# Shaping a nanobody against a bacterial CENP-V/GFA domain protein

A glutamate on a loop of the target, a bacterial CENP-V/GFA domain-containing protein, drew side chains from both CDR2 and CDR3 of the starting nanobody. Nearby lay a largely hydrophobic patch of strands. All structures and binding effects described here came from computation rather than measurement.

Target sequence: MPQKYIGSCHCGAVAFETELDTASCITCNCSMCGRAGTVLSFVPENAFHLQKGADELTDYLFHKEHIHHVFCQTCGIKPFAYAKGENGETTYAVNLRCLENLDIDSLTPQKVDGKSY

Starting nanobody: QVQLQESGGGLVQAGGSLRLSCAASGSFFSINAGGWYRQAPGKEREFVAGIRSNGTTEYADSVKGRFTISRDNAKNTVYLQMNSLKPEDTAVYYCAVDPLYLFRDGGGPGFGGDYWGQGTQVTVSS

Residues are numbered sequentially along each chain, without an antibody numbering scheme. All mutations were in the binder, and each step modified the template, meaning the best design up to that point.

Step 1. F103M/G108R changed two CDR3 residues. F103 sat against the strand patch, among target F42, I67, A81, Y82, A83, T91, Y92 and A93, while G108 only grazed target Y117. Once these mutations were introduced, the nanobody became a far weaker binder in the prediction. No reliable pose emerged. A flexible methionine may have filled the patch less well than a flat ring, although the arginine's effect could not be separated.

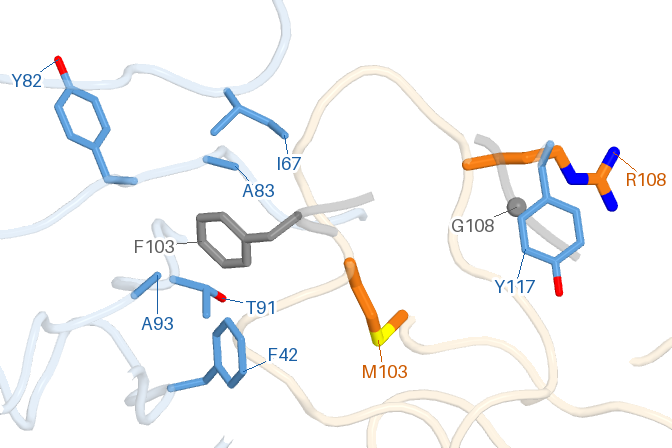
F103M/G108R overlaid on the template's pose near target F42, I67, Y82 and Y117, with old side chains gray, new ones orange and target residues blue. Here and below, any dashes link polar atoms that lie close in one sampled model; the text counts only contacts that most of the models share.

Step 2. R104F/D105E altered the next two CDR3 positions after F103. R104 hydrogen-bonded to the backbone of target D113 and lay against Y117, and D105 touched target F62. Predicted binding after the change was much weaker, and the complex could not be placed with confidence. Phenylalanine has no side-chain donor to replace arginine's, which plausibly mattered more than lengthening the acid.

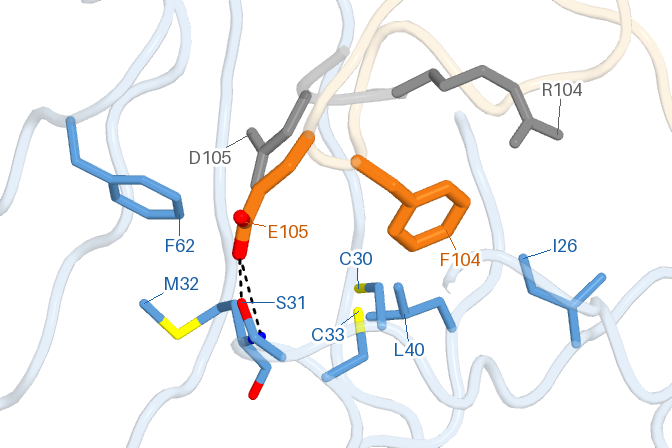
R104F/D105E with target I26, M32, L40 and F62.

Step 3. F28W/Y115D enlarged a CDR1 residue that had no steady target contact and replaced a CDR3 tyrosine resting on target Q110. The computed affinity of the variant came out far behind the template's. Its orientation was uncertain. Aspartate offers little of tyrosine's packing surface, but the larger CDR1 ring could also have interfered.

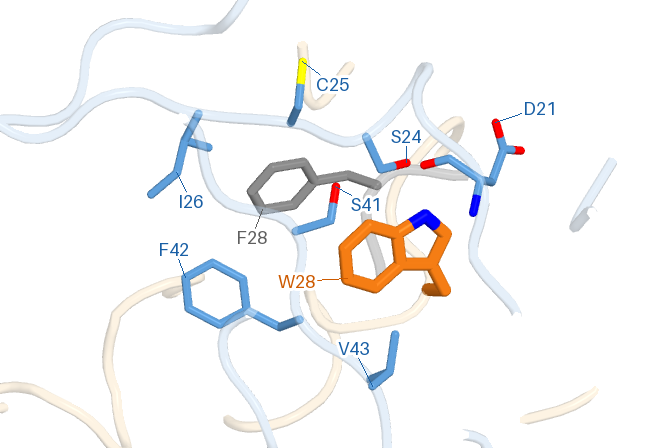
F28W overlaid on the template's pose near target S24, I26, F42 and V43.

Step 4. S27Q/D105Y paired a mutation at CDR1 S27, which made no lasting contact, with an aromatic replacement for the aspartate beside target F62. Per the model, binding moved sharply downward, leaving no dependable pose. A ring might seem a natural partner for F62, but this location may have needed something slimmer or acidic.

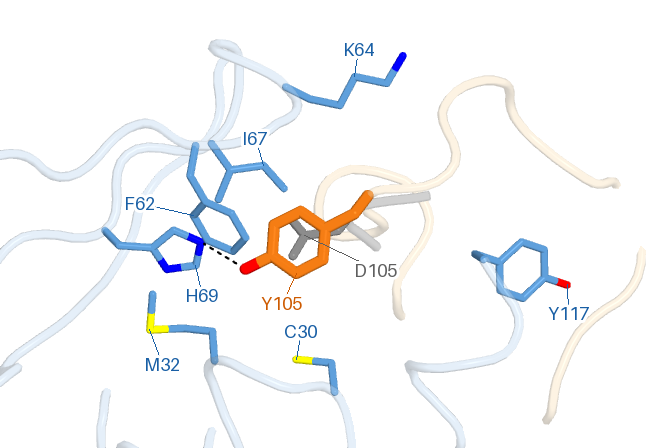
D105Y with target F62, K64, I67 and H69.

Step 5. G106L/Y115L placed two leucines in CDR3. G106 had skimmed target H63 and K64, and Y115 lay on target Q110. The variant was predicted to bind less avidly than the template. L106 packed against target H63 and Y117, and L115 still reached Q110. Binder D105 gained a hydrogen bond to target H69 and binder D114 met target V112, while binder Q1 left Q110. The added contacts did not explain the decline; losing glycine's backbone freedom was one possible cost.

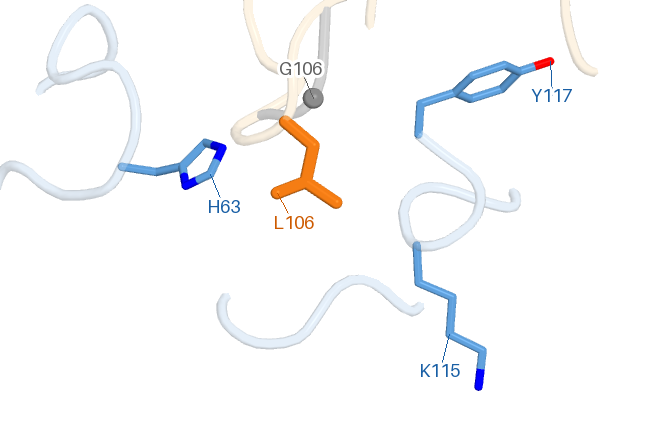
G106L with target H63, K115 and Y117.

Step 6. F29L/F103Y shrank a CDR1 residue with no regular target contact and added a hydroxyl to the ring on the strand patch. With these mutations in place, the design became a much weaker predicted binder. It had no trustworthy pose. A buried hydroxyl needs room and a hydrogen-bond partner, and the patch may have offered neither. Alternatively, F29 may have supported its own loop.

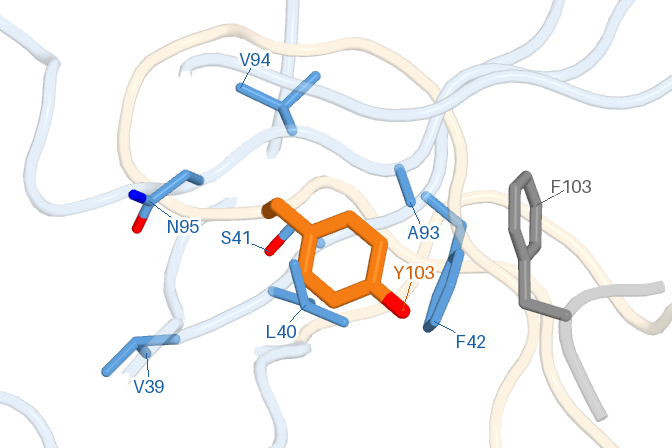
F103Y overlaid on the template's pose near target L40, F42, A93 and N95.

Step 7. F28Y/L100P changed the CDR1 phenylalanine of step 3 together with a CDR3 leucine that packed against target I26, C28 and V112. Modelled binding afterward was far weaker, with no well-defined complex. Proline shortens the hydrophobic reach and restricts the backbone, so placing it directly after binder P99 may have distorted the loop.

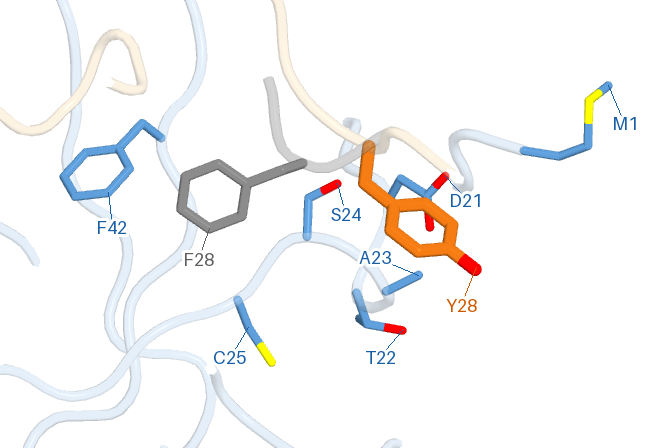
F28Y overlaid on the template's pose near target A23, S24, C25 and F42.

Step 8. L100F/D114N enlarged that leucine and neutralized a CDR3 aspartate in marginal contact with target D113. The variant's expected affinity fell well behind the template's, and its placement was unresolved. Removing an acid near another acid would ordinarily seem harmless. Suspicion therefore fell on the ring's fit among target I26, C28 and V112, although neither mutation was tested alone.

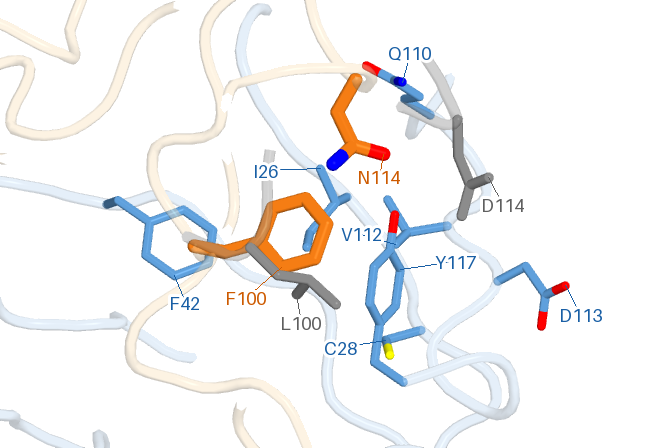
L100F/D114N with target I26, C28, V112 and D113.

Step 9. D105E/G108R combined mutations from steps 2 and 1, at the aspartate touching target F62 and the glycine grazing target Y117. Per the model, binding moved upward, and the variant became the template. E105 kept F62, added packing on target I67 and hydrogen-bonded to target H69, while R108 formed a salt bridge with target E86. The extra methylene apparently helped the carboxylate reach the histidine, though either mutation could have supplied the gain. Their compatibility here pointed to F103M and R104F as the likelier causes of the earlier losses.

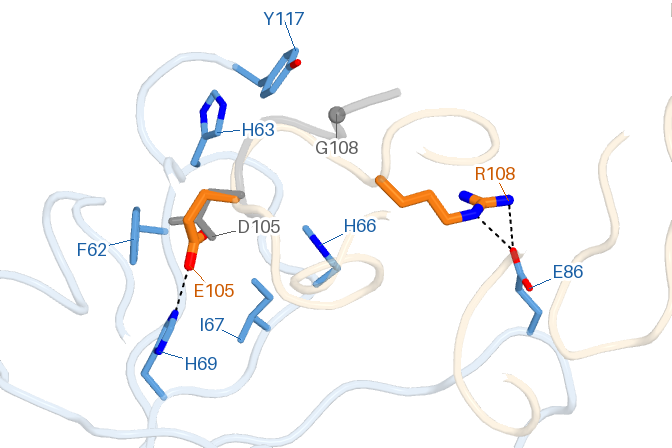
D105E/G108R with target F62, I67, H69 and E86.

Step 10. I31W/F103Q changed two residues that shared target F42 and T91. In the new template, CDR1 I31 lay against both, as well as target V43 and P44, while F103 still covered the strand patch. This variant was expected to bind far less avidly than the template. No convincing pose was found. Tryptophan may have crowded one position while a polar amide left the other poorly filled.

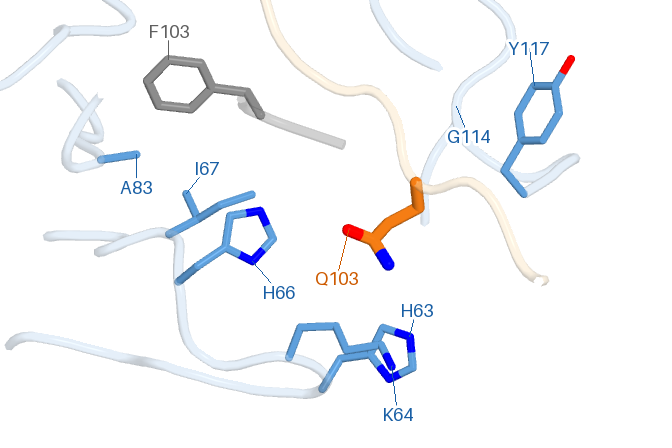
F103Q overlaid on the template's pose near target H63, H66, I67 and A83.

Step 11. L100Q/Y101L replaced the leucine against target I26, C28 and V112 and the tyrosine that packed on and hydrogen-bonded to target E86. Once both were introduced, the binder was predicted to be much weaker, with no settled position on the target. The pair put a polar group against a nonpolar surface and removed a donor from beside a carboxylate, so each was a plausible mismatch.

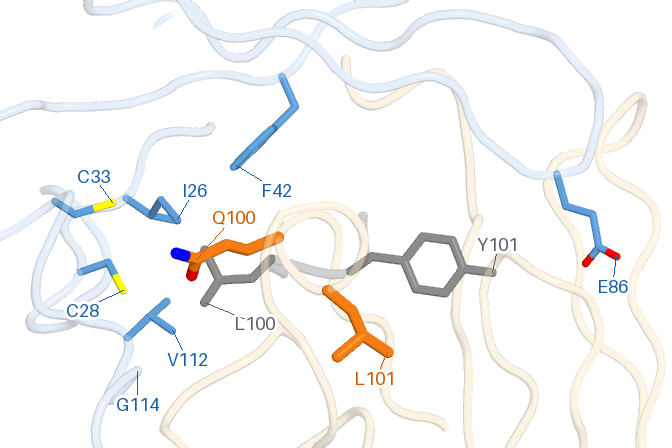
L100Q/Y101L with target I26, C28, E86 and V112.

Step 12. I31D/E105L put an acid in place of the isoleucine on target F42, V43, P44 and T91, and a leucine in place of the glutamate at target F62, I67 and H69. Computed binding after this exchange was far weaker. The pose was unreliable. Burying aspartate probably carried a desolvation cost, and leucine's side chain could not hydrogen-bond to H69.

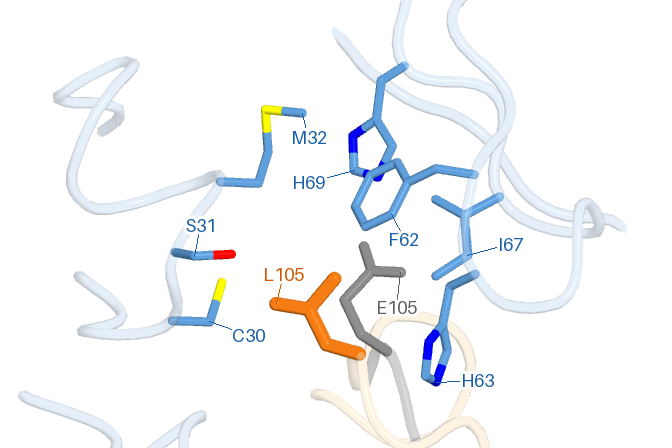
E105L with target F62, H63, I67 and H69.

Step 13. I31M/S53T made two conservative changes, at the same CDR1 isoleucine and at a CDR2 serine hydrogen-bonded to target E86 through backbone and side chain. The variant's predicted affinity came out ahead, and it was carried forward as the template. M31 and T53 kept their predecessors' contacts. Elsewhere, binder S25 lost a hydrogen bond to target S24, binder L100 left target I26, and binder L102 left target T91. These contacts did not account for the gain, which may have reflected a subtler fit of either side chain.

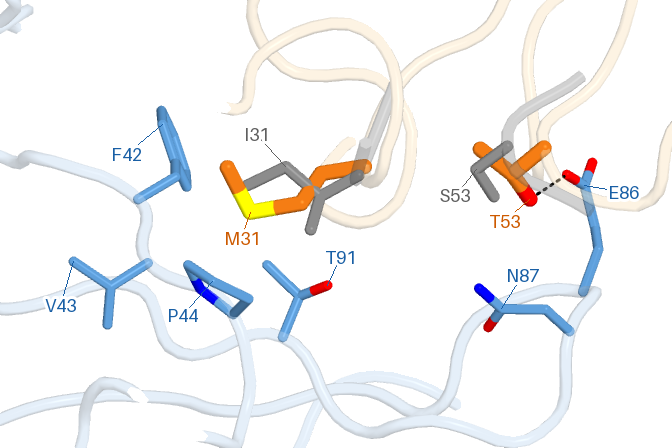
I31M/S53T with target F42, V43, P44, E86 and T91.

Step 14. E105W/G110F introduced two aromatic residues into CDR3, replacing the glutamate bonded to target H69 and a glycine that brushed target Y117. In the model, binding moved steeply downward, and no credible arrangement remained. Like tyrosine and leucine before it, tryptophan removed the acid at 105, consistent with a preference for carboxylate there. Bulk at 110 may also have strained the loop.

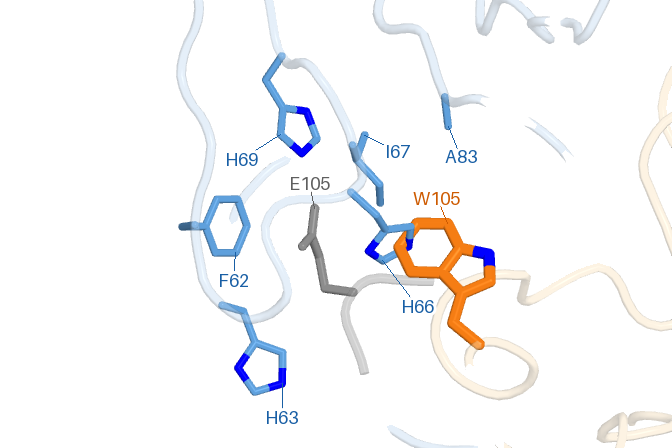
E105W overlaid on the template's pose near target F62, H66, I67 and H69.

Step 15. T53S/L100F restored serine at the CDR2 position bonded to target E86 and again enlarged the leucine, now touching target C28 and V112. The variant was predicted to bind much less avidly than the template, and its pose was indeterminate. Serine had served in earlier templates, whereas L100F had now accompanied a large loss with two different partners, making the ring the more probable cause.

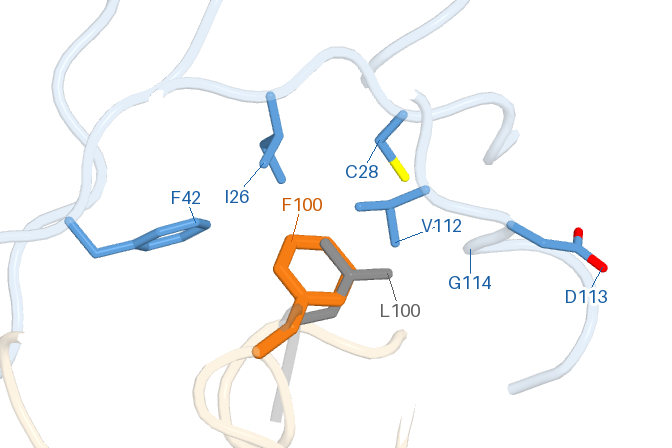
L100F with target I26, C28, F42 and V112.

Step 16. Y101N/G110R shortened the tyrosine bonded to target E86 and put a charge on the glycine position near target Y117. With this pair introduced, the nanobody became a far weaker binder by prediction. N101 made no steady contact, and R110 only skirted target S116 and Y117. Binder R52 lost its packing on E86, binder T53 lost a hydrogen bond to it, and binder M31 left target V43, although binder F28 reached target P2. Asparagine was probably too short to stand in for tyrosine, loosening the group around E86.

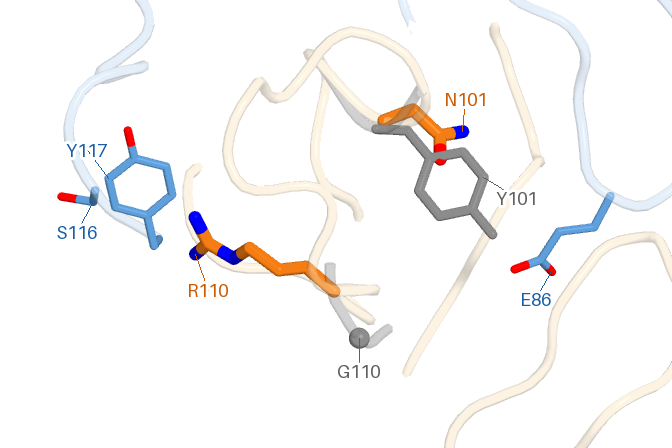
Y101N/G110R with target E86, S116 and Y117.

Step 17. M31L/F103W changed the methionine on target F42, V43, P44 and T91 and the phenylalanine on the strand patch. Predicted binding afterward was much weaker. W103 touched the same residues as F103, but L31 no longer reached V43 or P44. Binder F28 gained target I26 and F42, and binder L100 regained I26. Hydrogen bonds from binder Q1 to target A23 and binder T53 to target E86 disappeared, as did binder P99's packing on target V112. The larger ring may have nudged the binder out of register, or leucine may have fitted poorly.

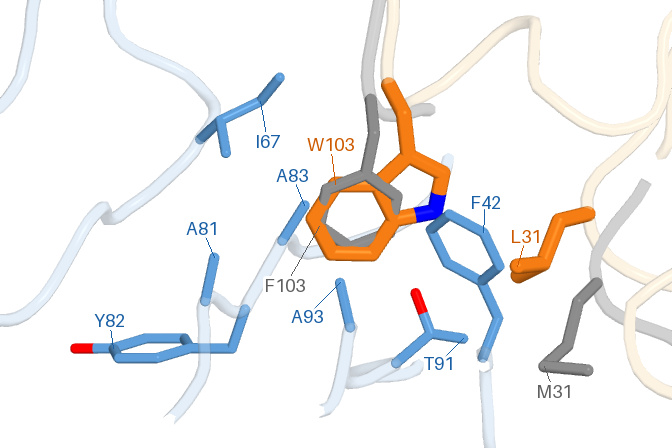
M31L/F103W with target F42, I67, Y82, A83 and T91.

Step 18. F111I/Y115K replaced a CDR3 phenylalanine lacking steady target contact and the tyrosine on target Q110. The modelled affinity came out behind the template's. The pose shifted: I111 packed on target V112 and Y117, K115 hydrogen-bonded to the backbone of target T108, and binder V2, S27 and F28 met target S24, P2 and V43, respectively. Binder Q1 lost target Q110, P99 lost V112, and Y101 lost its hydrogen bond to E86. The new contacts seemingly failed to repay these losses.

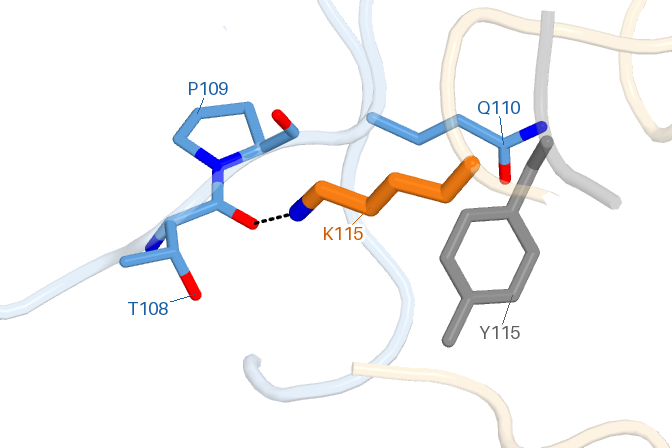
Y115K with target T108, P109 and Q110, the template overlaid on the new pose.

The best design was that of step 13, carrying I31M/S53T/D105E/G108R. It was predicted to bind far better than the starting nanobody, with a moderately confident interface.

Final nanobody: QVQLQESGGGLVQAGGSLRLSCAASGSFFSMNAGGWYRQAPGKEREFVAGIRTNGTTEYADSVKGRFTISRDNAKNTVYLQMNSLKPEDTAVYYCAVDPLYLFREGGRPGFGGDYWGQGTQVTVSS

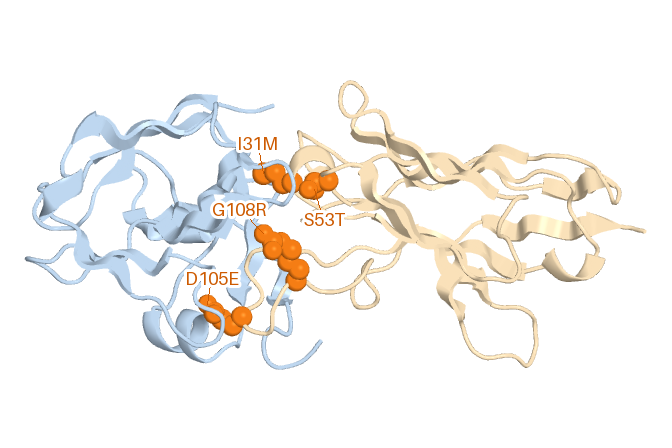
The final complex, with the target pale blue, the binder pale orange and side chains that differ from the start as orange spheres.

Because mutations came in pairs, the preferences at single positions remained inferences. The predictions favored phenylalanine at binder 103 on the patch around target F42, I67 and A81 to A83, leucine at 100 against target C28 and V112, and methionine or isoleucine at 31 beside target F42 to P44. Around target E86 they favored hydrogen-bond donors: R52, threonine or serine at 53, and Y101. Arginine at 108 was also compatible, although its salt bridge was not among the final contacts. Elsewhere they favored R104 toward the backbone of target D113 and S116, glutamate at 105 toward target H69, and tyrosine at 115 on target Q110.

The predictions argued against replacing binder L100, Y101, F103 or R104, against removing the acid at 105, and against adding bulk at glycines 106 and 110. On this target they favored small adjustments of length and shape that preserved each contact's chemistry.